Scientist: The target is a PqqD family protein from an Omnitrophica bacterium, possibly a single domain of it: MMMKKTMVLHKNPEMVTRVLGDETLLLPIYKRADEIKCIYSLNKVASEVWKMINSKRILSEIKKLILKKFDTTKKEVDKEMQKFLKDLRRIKAIK

The starting binder is a nanobody: QVQLVESGGGLVQAGGSLRLSCAASGSSISNLDMGWYRQAPGKQREVVATSLTSGMTAYADSVKGRFTISRDNDKNTVDLQMNNLKPEDTADYYCRAIDYDADDGPEDYWGQGTQVTVSS

Predicted starting complex, target first:
């Protein structure tokens, strides 16, 4: 599925965020006993993207903020953002 | 086809450390989800740690803070650093690769395993 630059991303409230030092953790709230209990850890860039998801910013605004904050290219941001958002959807961290 | 070979298992005292390594061949791991699983005698295989293609990592809550998964796309390896080992970490450890973009749907690859024994 292609990501639109005007897309607004929404965090799943059943994914709890916890910041521990330099590490950002995502902790799912498990409702079923048979669910695999995992804690997700975000790298530095992913942590910043996660902070920028607020149900108001469009995707292109997030990409611009990342380009300003990190020494990287637009092409690299587009590529890595697609991978990260795909993973966030698979683990149900965003809607 | 992806082939996975684990190494680094052995006997270690409680509180000690081991580093497991998984060497992949046949394809680059850069677009594969990679993970470590373990199976203790008489128990079901369980996830220990995964490294997603985005660089996100996941850990079983029983190992978070003690174990660290890392990948090296240049060496085509995925390592598991295991610190503060406990007797309950005793198990066969397996490397797993998942290709979610495979033509026939997600494809699953497993190594043959490496044995870790933690003595009290």
């Amino acid at each position: 599925m292609m990501m639109k630059k005007t897309m607004v991303l929404h965090k799943n409230p059943e994914m709890v965020t916890r910041v521990l030092g330099d590490e950002t953790l995502l902790l799912p709230i498990y409702k079923r006993a048979d669910e695999i209990k995992c804690i997700y850890s975000l790298n530095k860039v992913a942590s910043e993207v996660w902070k920028m998801i607020n149900s108001k910013r469009i995707l292109s605004e997030i990409k611009k903020l990342i380009l300003k904050k990190f020494d990287t290219t637009k092409k690299e941001v587009d590529k890595e953002m697609q991978k990260f958002l795909k993973d966030l959807r698979r683990i149900k961290a965003i809607k | 086809q992806v082939q996975l070979v684990e190494s680094g298992g052995g006997l270690v005292q409680a509180g000690g450390s081991l580093r497991l390594s998984c060497a992949a061949s046949g394809s680059s791991i850069s677009n594969l989800d990679m993970g470590w699983y373990r199976q203790a005698p008489g128990k079901q295989r369980e996830v220990v740690a995964t490294s997603l293609t985005s660089g996100m990592t996941a850990y079983a809550d029983s190992v978070k803070g003690r174990f660290t998964i890392s990948r090296d796309n240049d060496k085509n390896t995925v390592d598991l650093q295991m610190n503060n080992l406990k007797p309950e970490d005793t198990a066969d450890y397996y490397c797993r690769a998942i290709d979610y973009d495979a033509d026939d749907g997600p494809e699953d690859y497993w190594g043959q395993g490496t044995q870790v024994t933690v003595s009290s």

Numbering is sequential along each chain, with no antibody scheme. Where does the nanobody sit?

Colleague: Its CDR2 runs along the target strand holding I39, Y40 and S41, and reaches a helix carrying target K83, F84, K86, D87, R90 and I91. CDR1 and CDR3 also meet that helix, while the framework touches target E23 and K37. Every structure and outcome here is a computed prediction, untested by experiment. Each design is compared with the template, meaning the best design so far.

Scientist: What does D33->P in CDR1 do?

Colleague: It underperforms in silico, so we keep the starting design. Binder D33 forms a salt bridge with target R90, though it lies near the like-charged D87. Proline merely rests against R90. Binder T53 gains hydrogen bonds to D87, but binder D101 loses its salt bridge with target K86. Proline's constrained backbone may suit this position poorly.

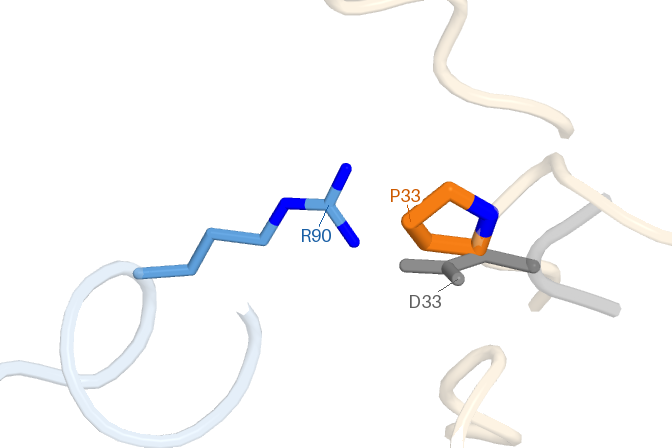
D33->P beside target R90, with the old side chain gray, the new one orange and target residues blue. The close-ups each come from a single predicted structure, whose polar contacts are dashed; the text follows the consensus of the predictions, so the two can differ.

Scientist: And T57->S in CDR2?

Colleague: This design outperforms the template in silico and takes its place. Both residues make the same backbone-to-backbone hydrogen bond with target S41. Serine just lacks a methyl group, and the contacts don't explain the gain.

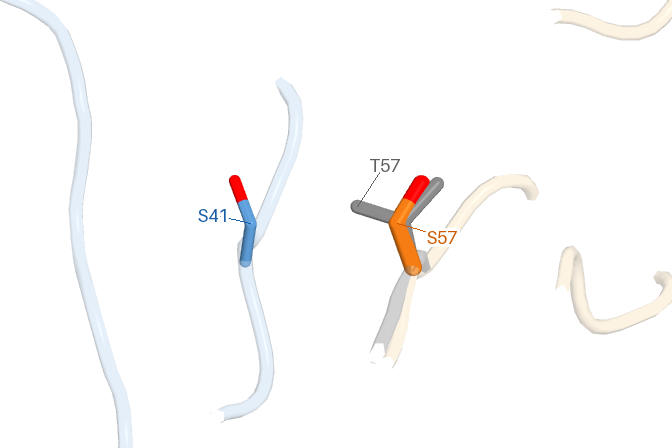
T57->S next to target S41.

Scientist: How does D101->E in CDR3 fare?

Colleague: It matches the template in silico and isn't adopted. Glutamate keeps the salt bridge with target K86, whose flexible side chain can presumably meet either length of acid.

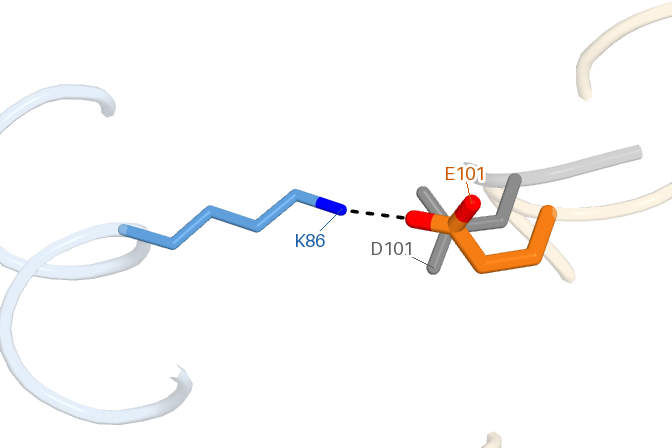
D101->E with target K86.

Scientist: What about S54->Q in CDR2?

Colleague: In silico it comes out level, so serine stays. Binder S54 lies against target K83, F84 and D87 and hydrogen-bonds to D87. Glutamine keeps K83 and F84 but bonds to target E80 instead. Binder G55 gains a backbone hydrogen bond with target N43, and binder M56 trades contact with F84 for D87. The gains and losses seem to cancel.

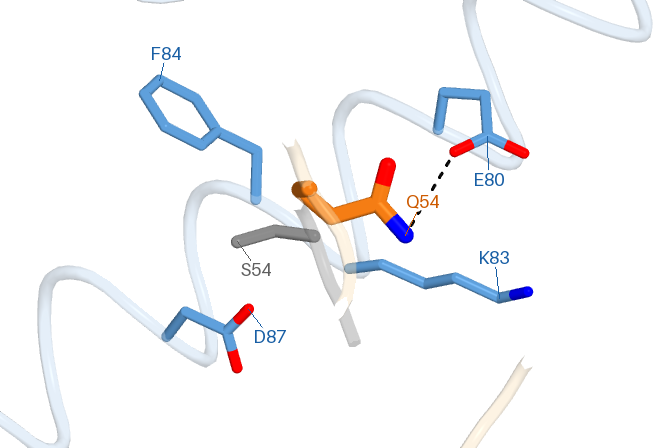
S54->Q among target E80, K83, F84 and D87.

Scientist: What happens with M56->Y, also in CDR2?

Colleague: It underperforms by a wide margin in silico and is dropped. Methionine nestles among target Y40, L42, F84, L88 and I91, a hydrophobic patch between strand and helix. With tyrosine, no reliable complex is predicted. A flexible chain can probably follow that surface where a rigid ring with a polar tip cannot.

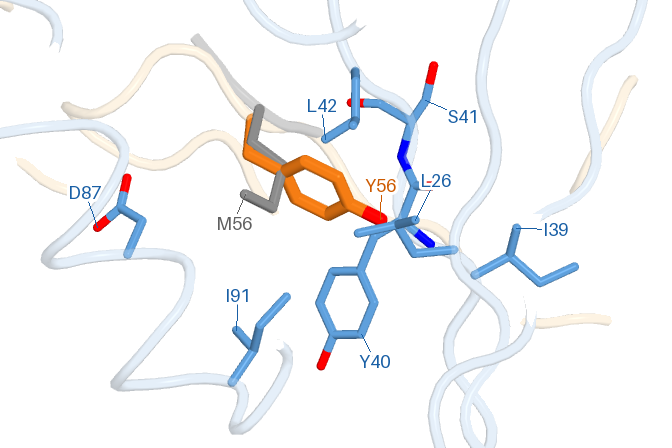
M56->Y overlaid on the template's pose, near target Y40, L42, D87 and I91.

Scientist: Take S54->D + Y100->P + D101->G, across CDR2 and CDR3.

Colleague: The design heavily underperforms in silico, and the template stands. Its placement is too uncertain to read contacts from. Aspartate would put a negative charge beside target D87, proline removes the ring resting on target R90, and glycine cannot pair with target K86. Any of these could matter, and we can't separate them.

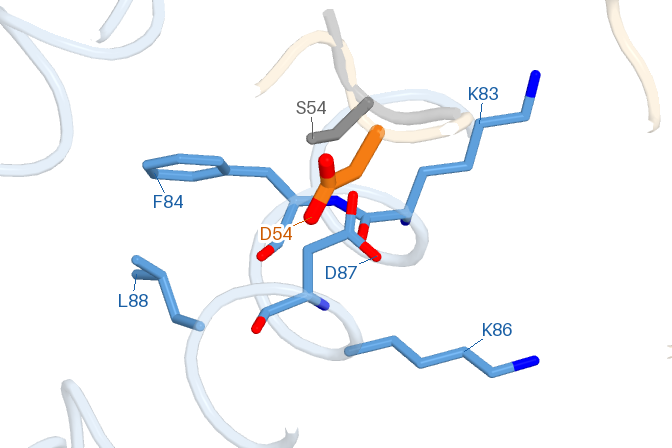
S54->D overlaid on the template's pose, near target K83, F84, K86, D87 and L88.

Scientist: Back in CDR1, what does D33->G give?

Colleague: A tie in silico, so the template is unchanged. Glycine gives up the salt bridge to target R90 and makes no lasting contact, but also removes the charge near target D87. Binder N31 gains a hydrogen bond to target K83. As with proline, binder T53 bonds to D87 and binder D101 loses target K86, so the lost salt bridges alone seem unlikely to explain proline's result.

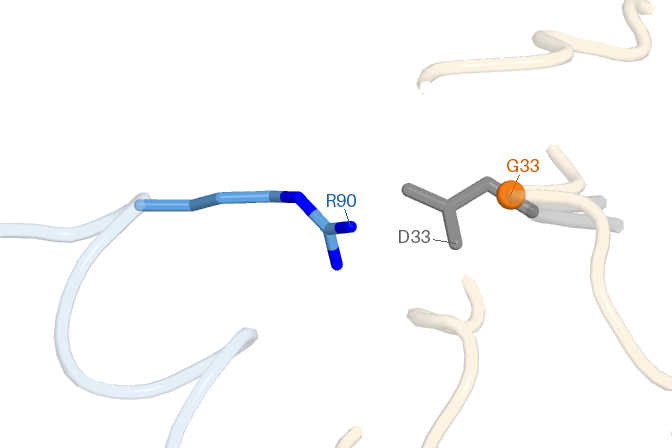
D33->G beside target R90.

Scientist: And D101->W in CDR3?

Colleague: That one underperforms in silico and is set aside. Tryptophan leans on target K86 where aspartate pairs with its charge. Since the previous design loses this salt bridge at no net cost, the penalty may partly come from putting a bulky hydrophobic ring in a charged spot.

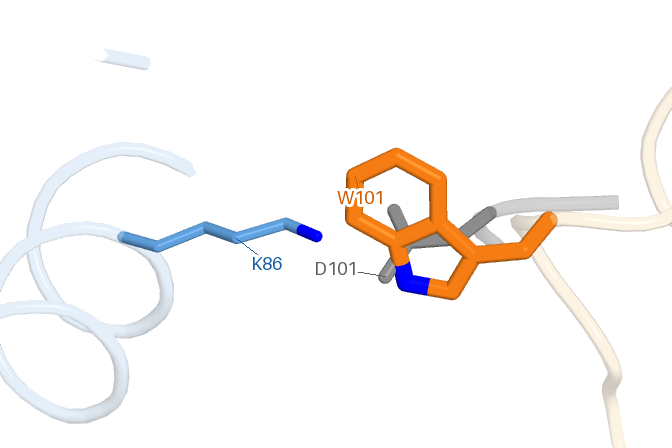
D101->W with target K86.

Scientist: How about S57->V in CDR2?

Colleague: It holds even in silico, and we keep serine. The backbone hydrogen bond with target S41 persists. Valine is branched like the original threonine, so branching alone doesn't account for serine's earlier gain.

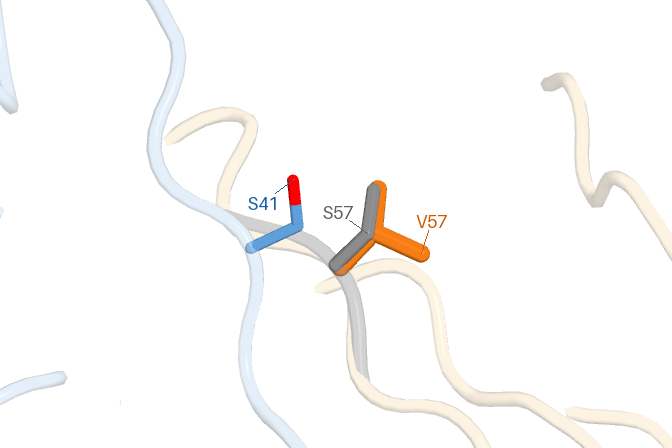
S57->V next to target S41.

Scientist: What comes of S30->K + S54->T + Y100->L, one in each CDR?

Colleague: In silico it underperforms severely and is discarded. No dependable binding mode emerges. In the template, binder S30 only grazes target K83, so lysine could bring like charges together. Threonine adds a branch against the helix, and leucine replaces the aromatic face on target R90. No single mutation can be blamed.

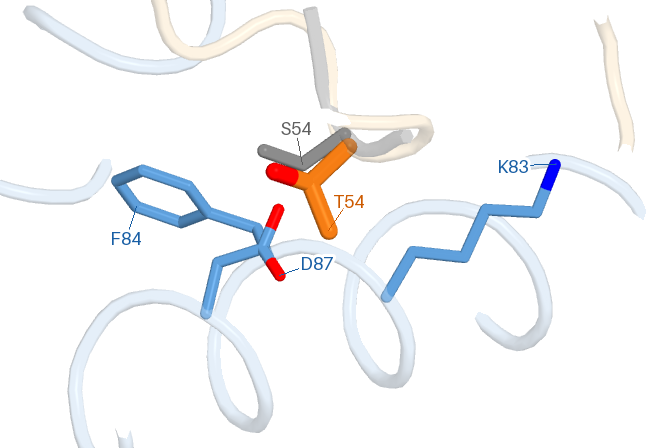
S54->T overlaid on the template's pose, near target K83, F84 and D87.

Scientist: What does Y59->F in CDR2 change?

Colleague: It performs on a par with the template in silico and isn't taken up. Binder residue 59 hydrogen-bonds to target I39 backbone to backbone in both designs, so the tyrosine hydroxyl appears dispensable.

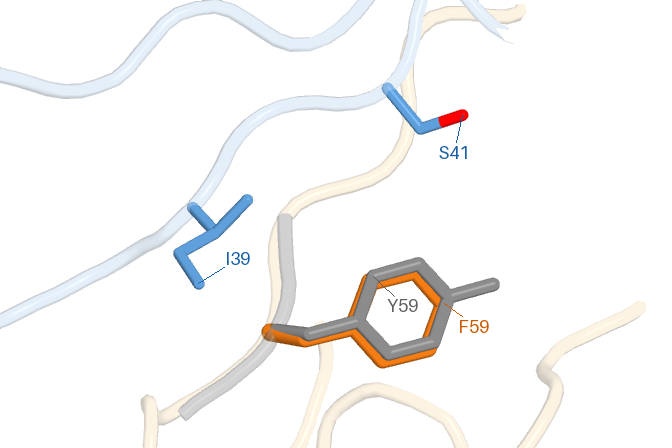
Y59->F near target I39 and S41.

Scientist: And its neighbor, with A58->F?

Colleague: The design greatly underperforms in silico, so alanine stays. That small side chain sits against target Y40, between the binder residues that bond to the strand. With phenylalanine, the prediction finds no convincing arrangement. The ring may crowd Y40 and push the paired backbones apart.

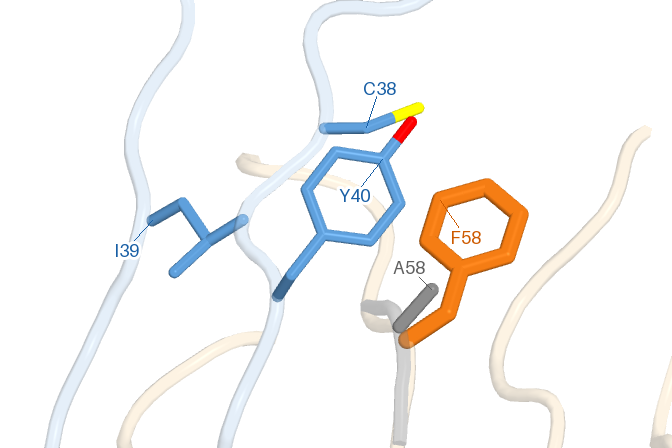
A58->F overlaid on the template's pose, near target C38, I39 and Y40.

Scientist: How does L52->F in CDR2 turn out?

Colleague: It outperforms in silico and becomes the template. Leucine touches only target D87, whereas phenylalanine also reaches target Y40 and I91. Its neighbors adjust: binder M56 gains contact with D87 and leaves target F84 and L88, while binder S54 stops packing against D87 but still hydrogen-bonds to it. The broader ring probably covers the hydrophobic surface between strand and helix more fully.

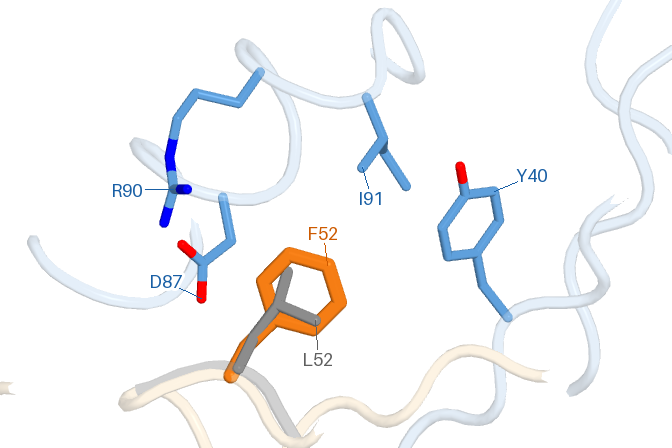
L52->F among target Y40, D87, R90 and I91.

Scientist: What about D33->N in CDR1?

Colleague: There's no real difference in silico, and it isn't kept. Asparagine only brushes target D87 and R90. Neutralizing the aspartate removes both an attraction to R90 and a repulsion from D87, which may offset each other.

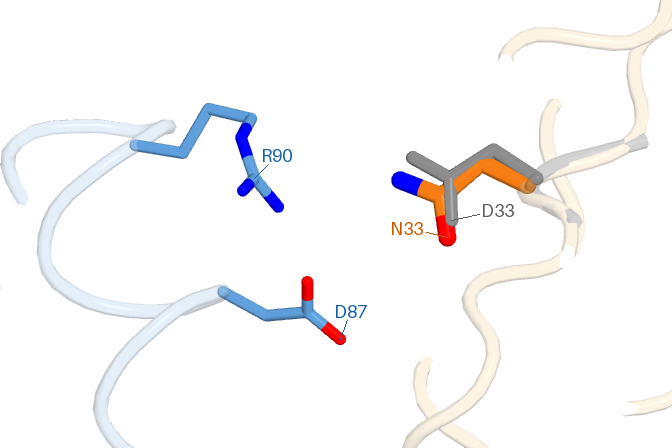
D33->N between target D87 and R90.

Scientist: And S57->Y in CDR2?

Colleague: The two designs are comparable in silico, so serine remains. Even this large ring leaves the backbone bond to target S41 intact and adds no contact, suggesting that the side chain points away from the target.

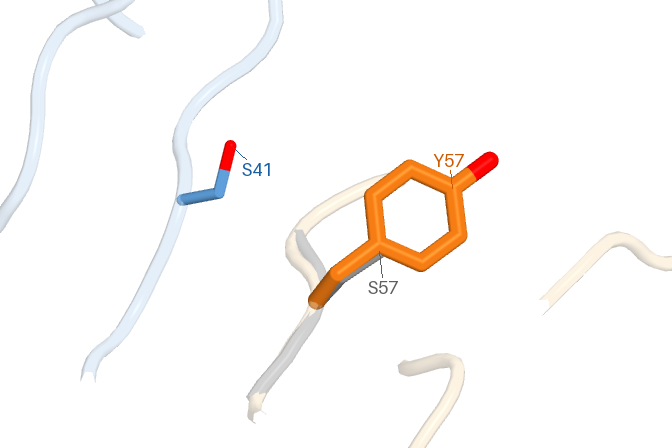
S57->Y next to target S41.

Scientist: What is the result of S54->R + A58->F + D101->Q, in CDR2 and CDR3?

Colleague: It underperforms drastically in silico and goes no further. The complex can't be placed with confidence. Arginine would sit near the positive target K83, and glutamine cannot form the salt bridge with target K86. But A58->F, beside target Y40, is enough to disrupt the earlier template, so this says little about the other mutations.

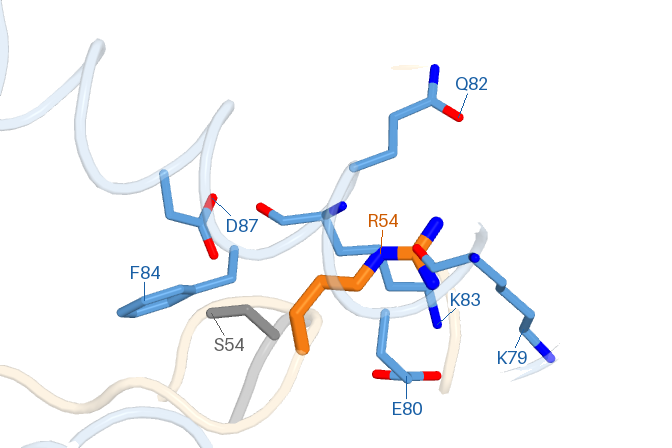
S54->R overlaid on the template's pose, near target E80, K83, F84 and D87.

Scientist: And D33->V + A58->E + Y59->W, in CDR1 and CDR2?

Colleague: This combination outperforms the template in silico, and all three mutations carry forward. Valine drops the salt bridge, scarcely touching target R90, and removes the charge near target D87. Where alanine only touches target Y40, glutamate lies against C38 and Y40 and hydrogen-bonds to Y40. Tryptophan keeps the backbone bond to target I39. Elsewhere, binder E46 meets target I36, while binder F52 loses Y40 and binder D101 loses target K86.

Position 58 evidently has room for more than alanine, perhaps if the side chain is flexible and polar. Its new contacts are a plausible source of the gain, but none of these mutations is tested alone.

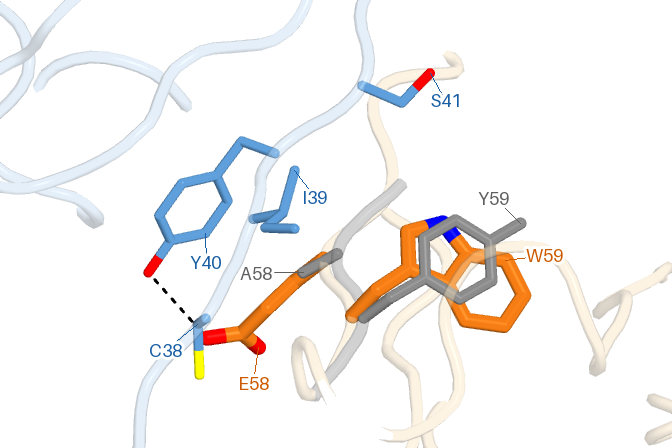
Y59->W and A58->E along target C38, I39, Y40 and S41.

Scientist: What does S57->D in CDR2 do?

Colleague: It neither gains nor loses in silico, leaving the template as it is. The backbone bond with target S41 survives a charged side chain too.

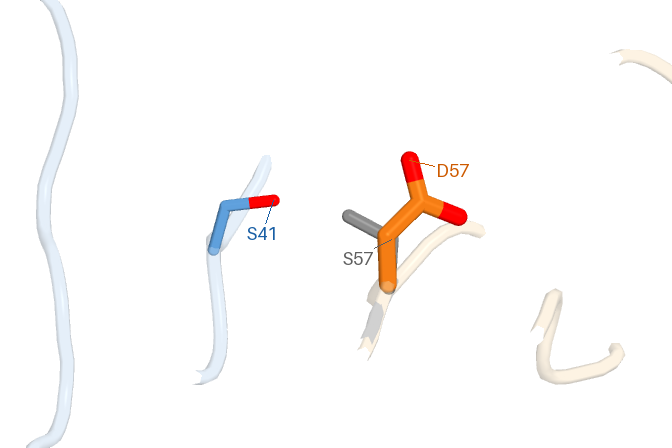
S57->D next to target S41.

Scientist: And S54->M in the same loop?

Colleague: In silico it keeps pace with the template and isn't adopted. Methionine gives up serine's hydrogen bonds to target D87 and lies along target E80, K83 and F84. New hydrogen bonds may compensate, from binder N31, T53 and G55 to target K83, D87 and N43 respectively.

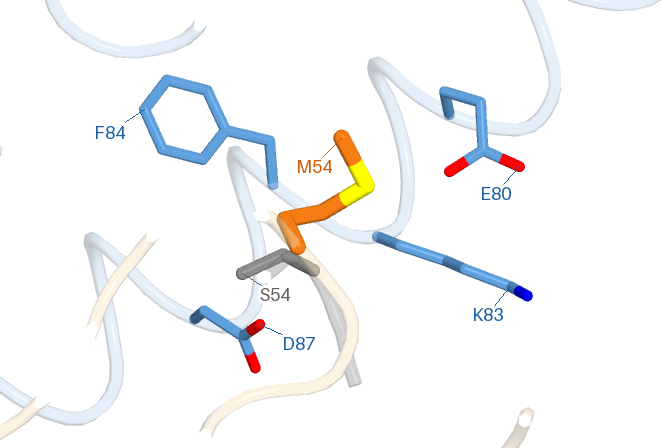
S54->M among target E80, K83, F84 and D87.

Scientist: Which design is best overall?

Colleague: The one carrying D33->V + L52->F + T57->S + A58->E + Y59->W. It far outperforms the starting design in silico, with a confidently predicted interface. Its sequence is: QVQLVESGGGLVQAGGSLRLSCAASGSSISNLVMGWYRQAPGKQREVVATSFTSGMSEWADSVKGRFTISRDNDKNTVDLQMNNLKPEDTADYYCRAIDYDADDGPEDYWGQGTQVTVSS

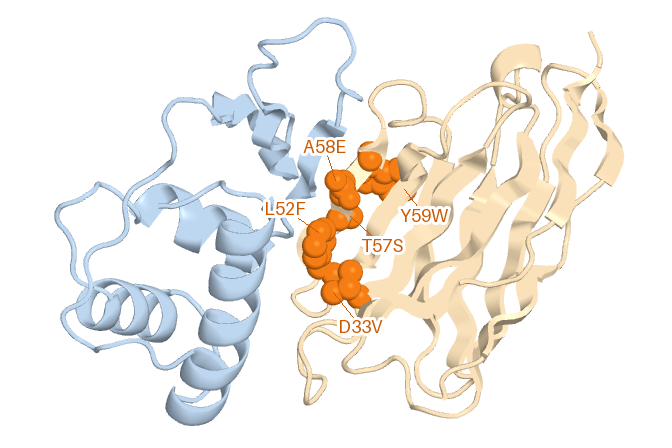
The final complex, with the target pale blue, the binder pale orange and side chains that differ from the start as orange spheres.

Scientist: So what does this target want from a binder?

Colleague: The predictions favor an interface carried by CDR2. Binder positions 57 and 59 pair their backbones with target S41 and I39. Position 57 accepts varied side chains, although serine beats threonine, and the aromatics tried at 59 all keep the pairing. Between them, glutamate at 58 contacts target C38 and Y40 in the best design.

Toward the helix, they favor phenylalanine at binder 52 and flexible methionine at 56, both against target D87 and I91. Binder S54 hydrogen-bonds to D87, though glutamine or methionine does about as well. Around the edge, binder D61 contacts target K37, binder K64 pairs with target E23, and binder Y100 rests on target R90. Y100 is replaced only in combinations, all of which fare badly, so keeping it is a precaution.

The salt bridges from binder 33 and 101 appear optional. The substitutions the predictions argue against are proline at 33, tryptophan at 101 and, most strongly, tyrosine at 56 or phenylalanine at 58.